# Side-chain preferences of a minibinder for a DUF615 protein

A proline, the second of an adjacent pair in a loop between helices, marks the binding site on the DUF615 domain-containing protein from Methylophilaceae bacterium. The binder is a helical design of 64 residues. All structures and binding outcomes here are computational predictions, not measurements.

Target sequence: MDALQDLGVKLTELPHDKLAKLDLPERLLEAVKETKRITSNGALRRQRQYLGSLMREVETAPIIDQIKRWEGKHTEENAYFHQLERLRTRLLEDEHSLSAFLQDYPQADSQQLRTLIRNHHREMAANKPPKSSRELFRLLREITEPKAAQVELPEQD

Starting binder sequence: MSEKVREFAKGYIEIWKKYPKPSDEGDKAFEALFAIAQENLSKEEFQEFKKLAMKLNVIMEALQ

In silico complex, binder last:
Amino acid sequence: MDALQDLGVKLTELPHDKLAKLDLPERLLEAVKETKRITSNGALRRQRQYLGSLMREVETAPIIDQIKRWEGKHTEENAYFHQLERLRTRLLEDEHSLSAFLQDYPQADSQQLRTLIRNHHREMAANKPPKSSRELFRLLREITEPKAAQVELPEQD
Amino acid sequence: MSEKVREFAKGYIEIWKKYPKPSDEGDKAFEALFAIAQENLSKEEFQEFKKLAMKLNVIMEALQ
Repeated sequence: MDALQDLGVKLTELPHDKLAKLDLPERLLEAVKETKRITSNGALRRQRQYLGSLMREVETAPIIDQIKRWEGKHTEENAYFHQLERLRTRLLEDEHSLSAFLQDYPQADSQQLRTLIRNHHREMAANKPPKSSRELFRLLREITEPKAAQVELPEQD
Repeated sequence: MSEKVREFAKGYIEIWKKYPKPSDEGDKAFEALFAIAQENLSKEEFQEFKKLAMKLNVIMEALQ
């Protein structure tokens, strides 16, 4: 919800012509436009929560891809980032996922991964910034960073 | 989400923009923001902010 609410807020910061290019569902587009007109703090809070709930109903990868394209980032890298985000979430939330991951990536340093997962949970319990989950994301990128980009992008021989 | 949580989320985004790569300076800024947030947000609001920071890390990394 909360990261989705912030992406929804990012949508309210886009010009109308860019919003049209995102091919948003009608309810979400109407909610984004309404949010741009709200000046009351109480009403804005309620509207942003509603945006967050609507964001659950959409695929966020295309939205992020388009925003990054406008900001000069590669679309394939964004799709890969979404795959990494889902992987990180599984590793942090599902105790069986690490063994499955290590079967796919046997060269990964299992102790480093276990340490980052443990440190993440400690950070959350201690109300600290989520530093270990950020570091885990980068490590997963390094482990899974490909020769697959070469296969994934055949036009780039 | 409260307006206070919204303001702390904006602060989190600004720290990311200033320190997009890991650094001691960025770490200190994030920790300072979290300490202030813990003093100024209710328990429920702070839990919301913690979850939001997790999601913002992914969003900000994707937007780099």

That proline is target Pro130. The binder's second helix meets the loop through Phe30, Glu31 and Phe34, while its third helix sets Ala53, Met54 and Asn57 around Pro130 and continues toward target Phe81 and Phe137. Each variant is made from the best binder so far, called the working design, and is compared with it.

## The proline loop and binder position 34

The first variant has leucine in place of Phe34, alanine in place of Leu52 and arginine in place of Ala62. It is predicted to bind far more weakly than the working design. Binder Phe34 originally covers target Lys128, Pro129 and Pro130, Ala62 touches target Phe81, and Leu52 has no steady contact. The variant cannot be placed reliably, so contacts do not reveal which mutation matters.

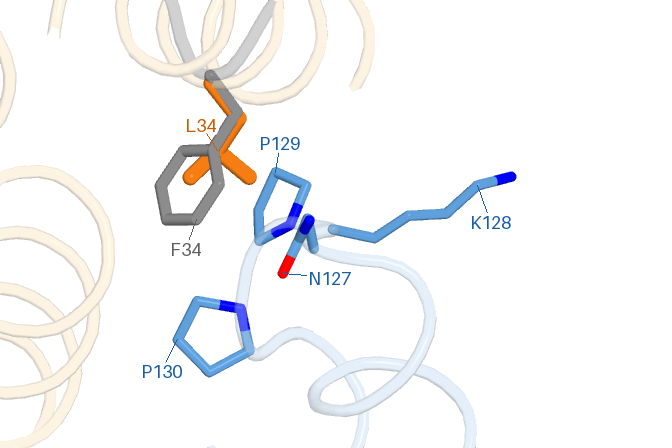
Leucine (orange) in place of Phe34 (gray), overlaid on the earlier pose beside target Asn127 to Pro130 (blue). In every panel, a dashed line is a polar contact in that particular model; the text goes by what most predictions agree on, which may be fewer bonds.

Tryptophan in place of Phe34, with isoleucine in place of Leu52, amounts to a predicted downgrade in binding. Trp34 keeps the loop packing and adds hydrogen bonds to the backbone of target Asn127 and Lys128, while position 52 stays out of contact. However, binder Lys50 loses its hydrogen bond to target Met124, and Ala53 leaves target Pro130. The larger ring may disturb the seating of the third helix.

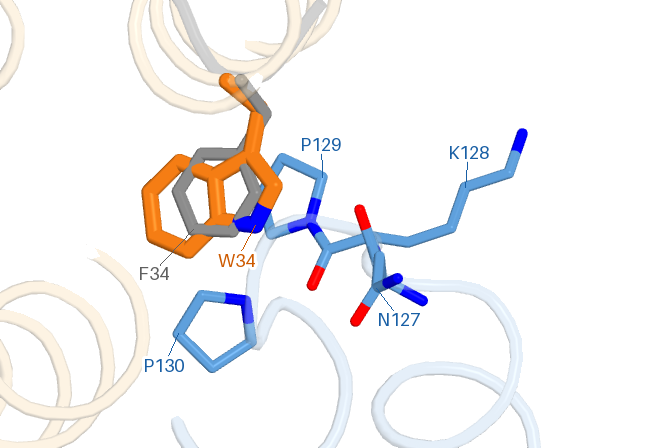
Tryptophan in place of Phe34, beside target Asn127, Lys128, Pro129 and Pro130.

What glutamate in place of Met1, valine in place of Phe34 and lysine in place of Glu48 produce is weaker predicted binding. Of these positions only 34 touches the target, and valine reaches just Pro129 of the loop. Reduced coverage is the likely cause, since a flat aromatic face suits proline rings and spans more surface than a short, branched side chain.

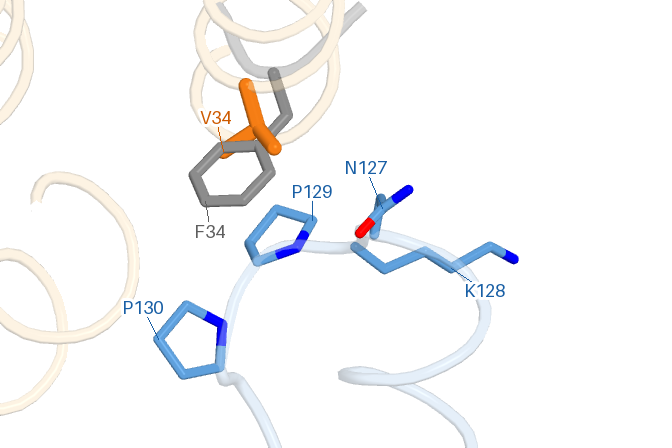
Valine in place of Phe34, with the target loop from Asn127 to Pro130.

## Along the binder's third helix

Lysine in place of Phe46, with leucine in place of both Ala53 and Glu61, produces far looser predicted binding than the working design. Beforehand, Phe46 rests on target Asn127, Ala53 sits against target Pro130, and Glu61 lies on target Phe137 while forming a salt bridge with target Arg138. Crowding at position 53 is conceivable, but the variant yields no dependable pose to support that explanation.

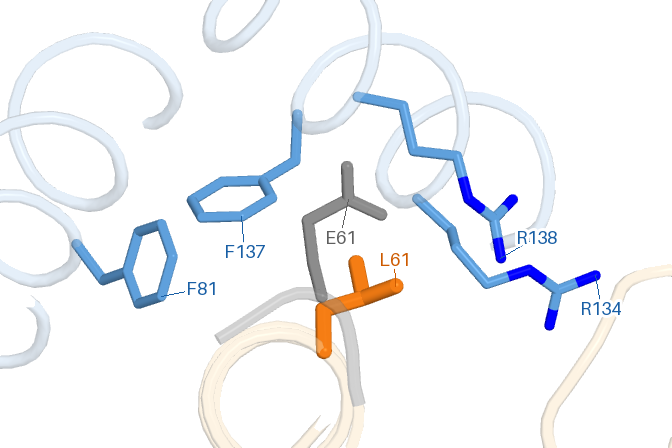
Leucine in place of Glu61, with target Phe81, Arg134, Phe137 and Arg138.

The binder is next altered by aspartate in place of Glu61, isoleucine in place of Leu63 and arginine in place of Gln64. Its modelled grip is thereby loosened. Asp61 still touches target Phe137, but its salt bridge moves from target Arg138 to Arg141. Positions 63 and 64 make no lasting contact before or after, so the contacts offer little explanation.

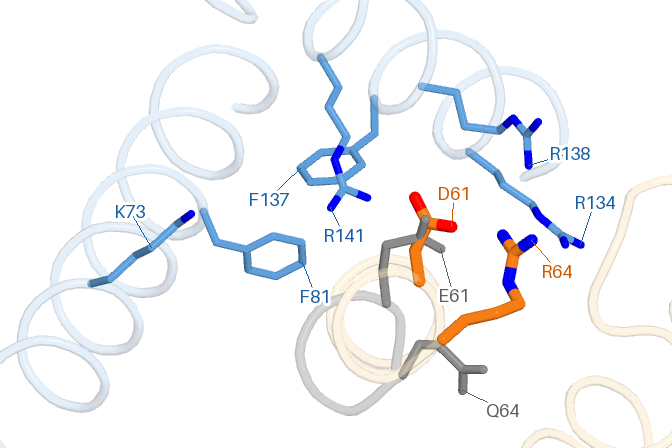
Aspartate in place of Glu61 and arginine in place of Gln64, with target Phe137, Arg138 and Arg141.

## The surface around target Met124 and Pro130

The binder with asparagine in place of Lys50 is a predicted hit comparable to the working design. Lysine hydrogen-bonds to target Asn127 and the backbone of target Met124, whereas asparagine keeps only the packing against Met124. The pose shifts, and binder Met54 gains a backbone hydrogen bond to target Arg88 while leaving target Ser133. The lysine's polar contacts thus appear replaceable.

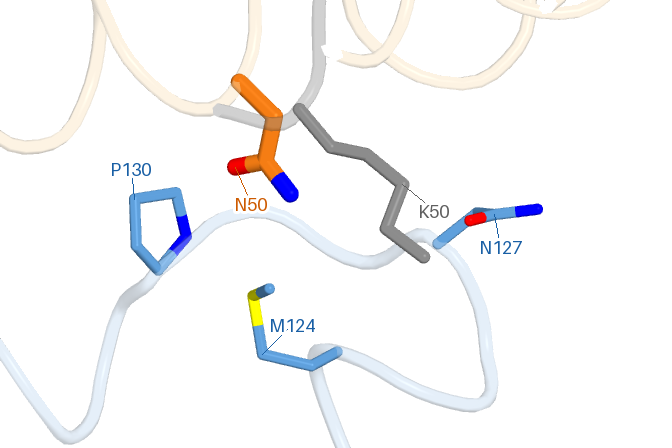
Asparagine in place of Lys50, with target Met124, Asn127 and Pro130.

Another variant carries phenylalanine in place of Lys50 and serine in place of Ala62. It is predicted to bind more strongly than the working design. Phe50 trades the lysine's hydrogen bonds for packing across target His120, Met124 and Pro130, while Ser62 touches target Phe81 as alanine does. The pose shifts, and the Met54 backbone again bonds to target Arg88. Broader nonpolar packing plausibly helps, although neither mutation is tested alone. Both are carried forward.

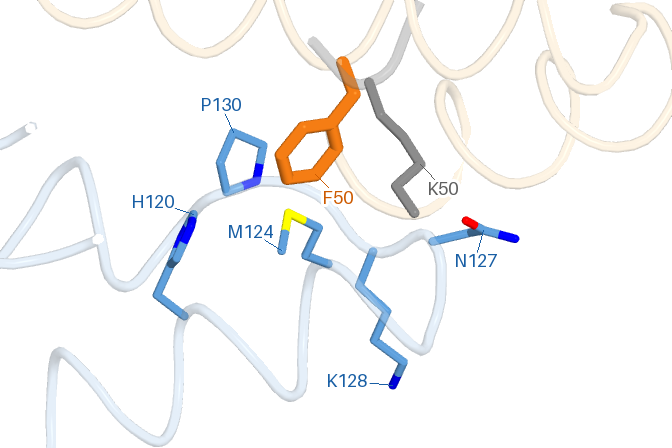
Phenylalanine in place of Lys50, with target His120, Met124 and Pro130.

Arginine in place of Gln38, with isoleucine in place of Met54, can be regarded as a computed downgrade in binding. Arg38 stays against target Asn127 and adds a hydrogen bond to its backbone. Ile54 retains only target Pro130, losing target His120 and Ser133 and the backbone bond to Arg88. The branched side chain probably lacks methionine's flexible reach.

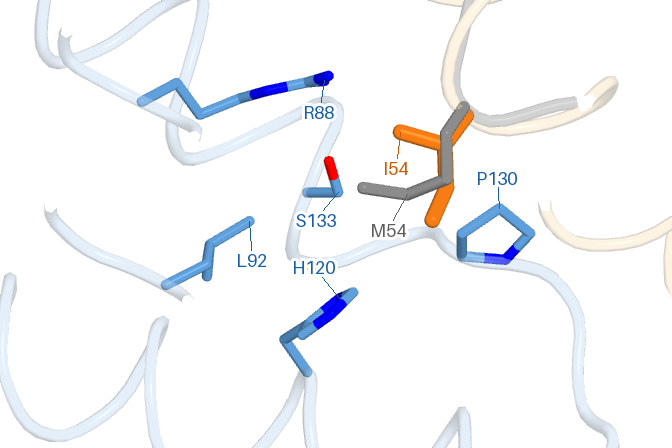
Isoleucine in place of Met54, with target Arg88, His120, Pro130 and Ser133.

What glutamine in place of Asn57 produces is tighter predicted binding. Asparagine already hydrogen-bonds to the backbone of target Pro130 and lies against target Arg134. Glutamine keeps these contacts and adds hydrogen bonds to target Arg88, Ser133 and the Arg134 backbone, although binder Ala53 loses touch with Pro130. The extra methylene apparently brings the amide within reach of these partners. Gln57 joins the working design.

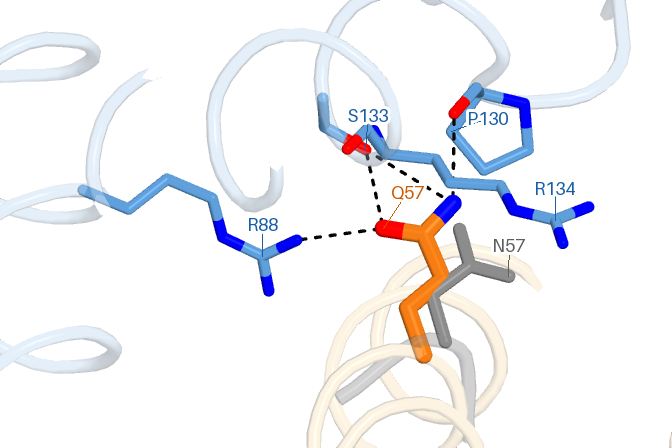
Glutamine in place of Asn57, with target Arg88, Pro130, Ser133 and Arg134.

## Target Asn127 and the arginine-bearing helix

Glutamate in place of Phe46 and aspartate in place of Glu61 produce far looser modelled binding than the working design. The binder moves to another surface, where Glu46 pairs with target Arg27 and Asp61 hydrogen-bonds around target Ser40. The former contacts of these positions, with target Asn127, Arg134, Phe137 and Arg138, disappear. New polar contacts in a displaced pose evidently need not signal a better fit.

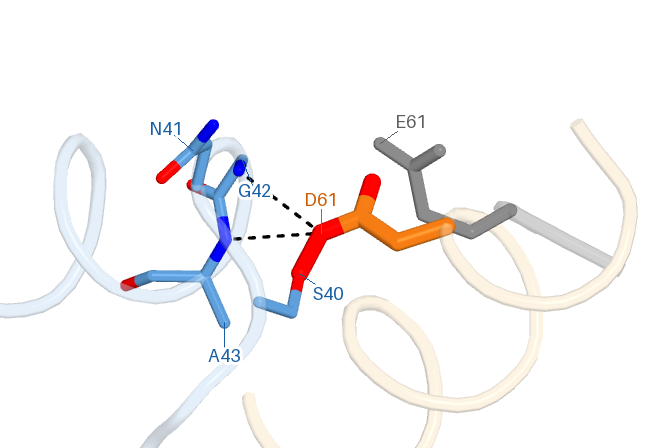
Aspartate in place of Glu61, with the earlier binder overlaid on the new pose near target Ser40, Gly42 and Ala43.

The binder is then altered by lysine in place of Phe50, aspartate in place of Gln57 and alanine in place of Ser62. Its predicted grip stays about as it was. Lys50 regains its earlier hydrogen bonds, and Ala62 still touches target Phe81. Asp57 exchanges the glutamine network for a salt bridge to target Arg134, which gains contacts with binder Tyr12 and Phe30 but loses its bond to the binder's Pro20 backbone. This pairing may offset what is given up. The working design is unchanged.

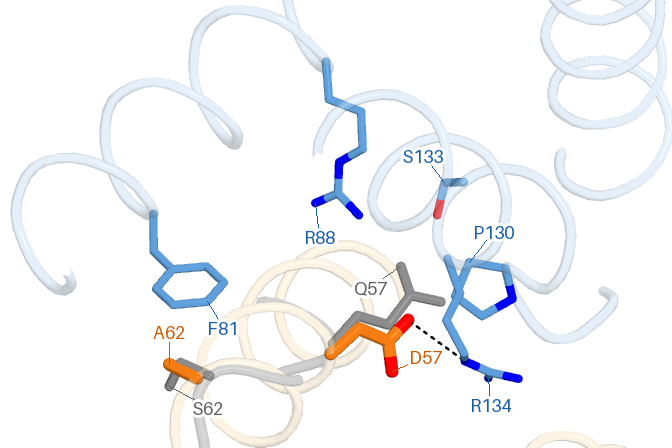
Aspartate in place of Gln57 and alanine in place of Ser62, with target Phe81, Arg88 and Arg134.

The binder with leucine in place of both Phe46 and Phe50 is, by prediction, comparable to the working design. Leu46 still meets target Asn127, while Leu50 keeps only target Met124. Binder Gln38 gains a hydrogen bond to the Asn127 backbone, and Met54 regains target Ser133, perhaps compensating. Aromatic rings seem dispensable at these two positions, but the leucines are not adopted.

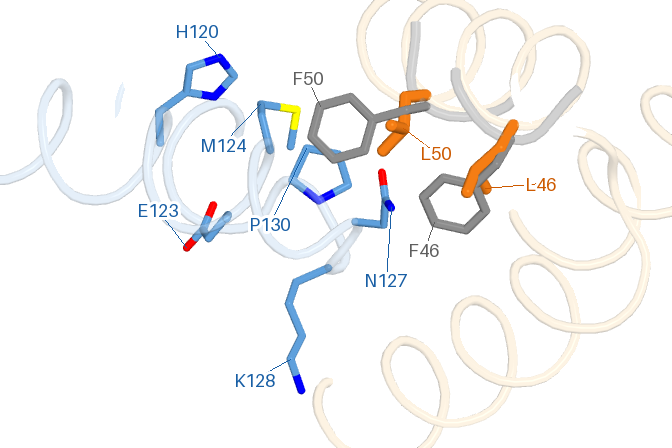
Leucine in place of both Phe46 and Phe50, with target His120, Met124, Asn127 and Pro130.

Serine in place of Asp27, isoleucine in place of Glu61 and aspartate in place of Gln64 together count as neutral for predicted binding. Ser27 only grazes target Lys131, Ile61 keeps target Phe137, and position 64 remains free. Salt bridges to target Lys131, Arg134 and Arg138 all vanish, suggesting that they contribute little or that nonpolar packing makes up for them. The working design stands.

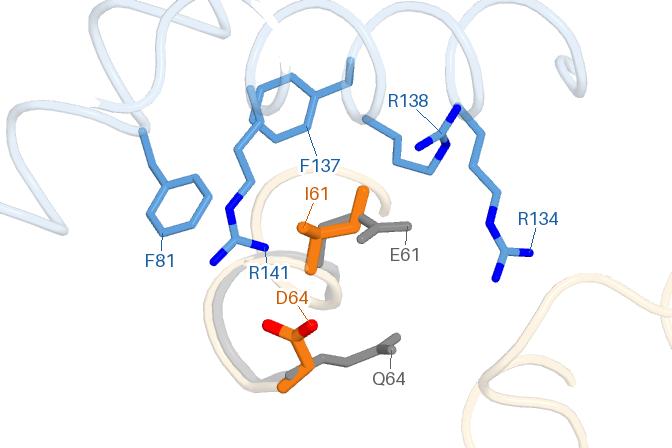
Isoleucine in place of Glu61 and aspartate in place of Gln64, with target Arg134, Phe137 and Arg138.

## The centre of the interface

What methionine in place of Phe34, glutamate in place of Lys55 and serine in place of Gln57 produce is far weaker computed binding. In a different pose, Met34 has no stable partner, position 55 loses its marginal contact with target Glu85 and Arg88, and Ser57 lies against target Ala43. Removing the aromatic cover of the loop together with the glutamine network probably leaves too little to hold the original site.

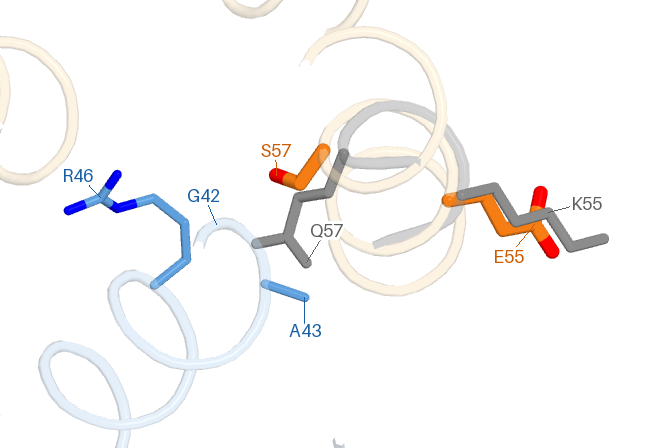
Serine in place of Gln57 and glutamate in place of Lys55, with the earlier binder overlaid on the new pose near target Gly42, Ala43 and Arg46.

Serine in place of Phe46, glutamate in place of Met54 and threonine in place of Gln57 give far looser predicted binding than the working design. Ser46 hardly reaches target Asn127. Glu54 forms a salt bridge with target Arg88 but loses target His120, and Thr57 touches target Arg134 without glutamine's hydrogen bonds. The new charge pair seems a poor exchange for the lost packing and bonding.

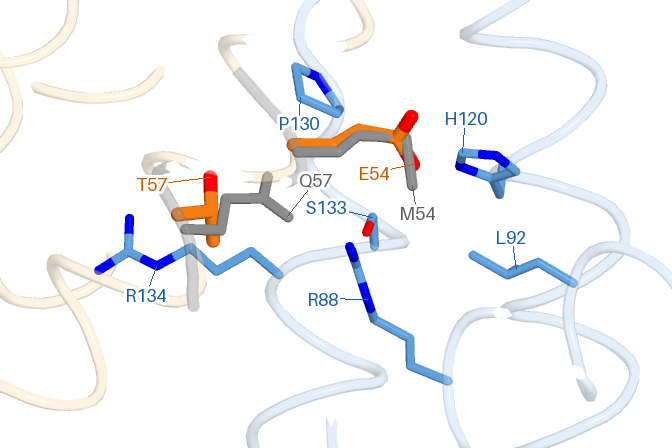
Glutamate in place of Met54 and threonine in place of Gln57, with target Arg88, His120, Pro130 and Arg134.

The binder is altered by methionine in place of Phe34 and glutamate in place of Ser62. Its expected grip on the target loosens. The pose changes, with Met34 lying on target Gln49 and Tyr50 instead of the proline loop, and position 62 losing target Phe81. The result fits a preference for phenylalanine at 34, though the new charge at 62 may also contribute.

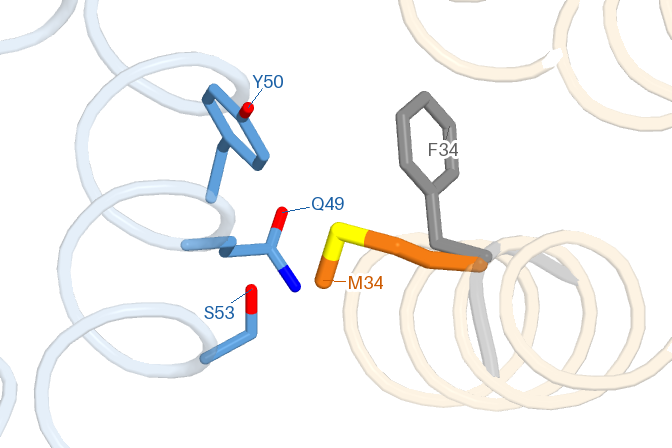
Methionine in place of Phe34, with the earlier binder overlaid on the new pose near target Gln49, Tyr50 and Ser53.

## The flanks at target Lys128 and Phe137

The binder with tyrosine in place of Glu31, leucine in place of Lys51 and methionine in place of Glu61 is a stronger predicted hit than the working design. Tyr31 extends the packing from target Pro129 to Lys128, and position 51 remains out of contact. Met61 stays on target Phe137 while giving up the salt bridges to target Arg134 and Arg138. A better nonpolar match on either flank could explain the gain, but no single mutation is isolated. All three are carried forward.

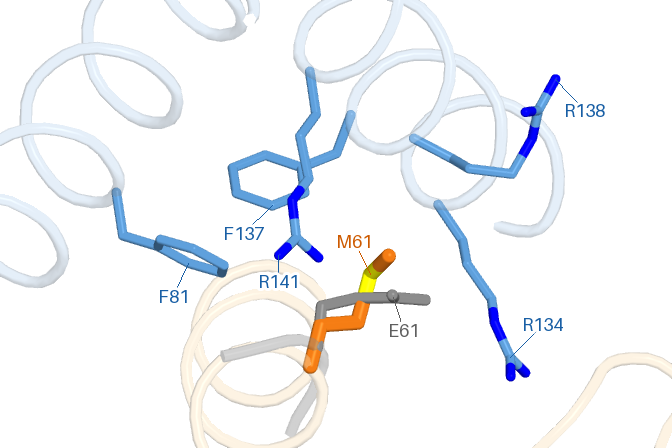
Methionine in place of Glu61, with target Phe81, Arg134, Phe137 and Arg138.

A further variant has glutamate in place of Tyr31, aspartate in place of Gln57 and proline in place of Val58. It is predicted to bind more weakly than the working design. Glu31 loses target Lys128, Asp57 swaps the hydrogen-bond network for a salt bridge to target Arg134, and Pro58 keeps target Phe81 and Phe137 but loses Glu85. Since Asp57 is tolerated in an earlier combination, the lost tyrosine or proline's tendency to disrupt a helix may matter more.

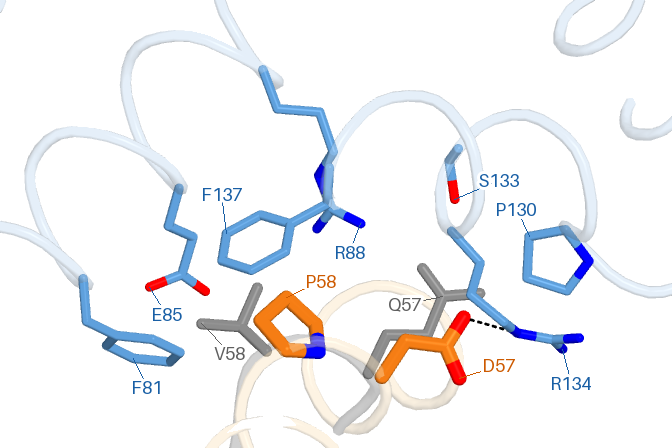
Aspartate in place of Gln57 and proline in place of Val58, with target Phe81, Glu85, Arg134 and Phe137.

## The interface as a whole

The best design carries Tyr31, Phe50, Leu51, Gln57, Met61 and Ser62. It is predicted to bind far better than the starting binder, and its interface is modelled with confidence.

Final binder sequence: MSEKVREFAKGYIEIWKKYPKPSDEGDKAFYALFAIAQENLSKEEFQEFFLLAMKLQVIMMSLQ

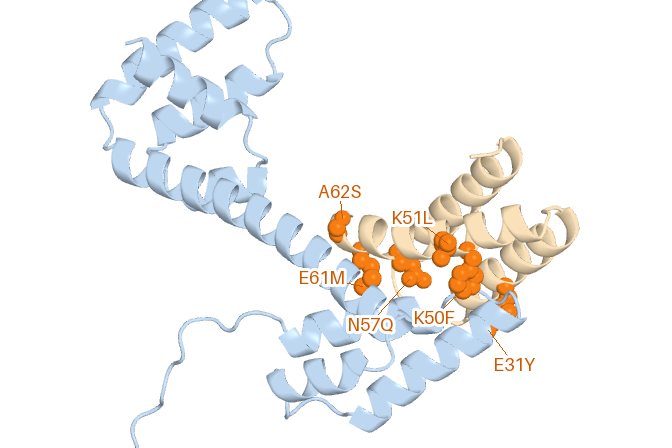
The final complex, with the target in pale blue, the binder in pale orange and side chains that differ from the start as orange spheres.

The predictions favor a binder that surrounds the target's proline loop with nonpolar side chains and places a polar group beside it. Phenylalanine is preferred at binder position 34, across target Lys128 to Pro130, and flexible methionine at 54, between target Arg88, His120 and Pro130. Position 57 favors glutamine's long amide, the only gain traced to a single mutation, although aspartate is tolerated in one combination.

Around this centre, the predictions favor phenylalanine or leucine at binder positions 46 and 50, tyrosine at 31, methionine at 61 against target Phe137, and a small residue at 62. These preferences rest on combined mutations and are less certain. The salt bridges from binder positions 27 and 61 appear expendable. The weaker predicted binders argue against replacing Phe34 or Met54, and against charged or small polar residues at 46, serine or threonine at 57, proline at 58 and aspartate at 61.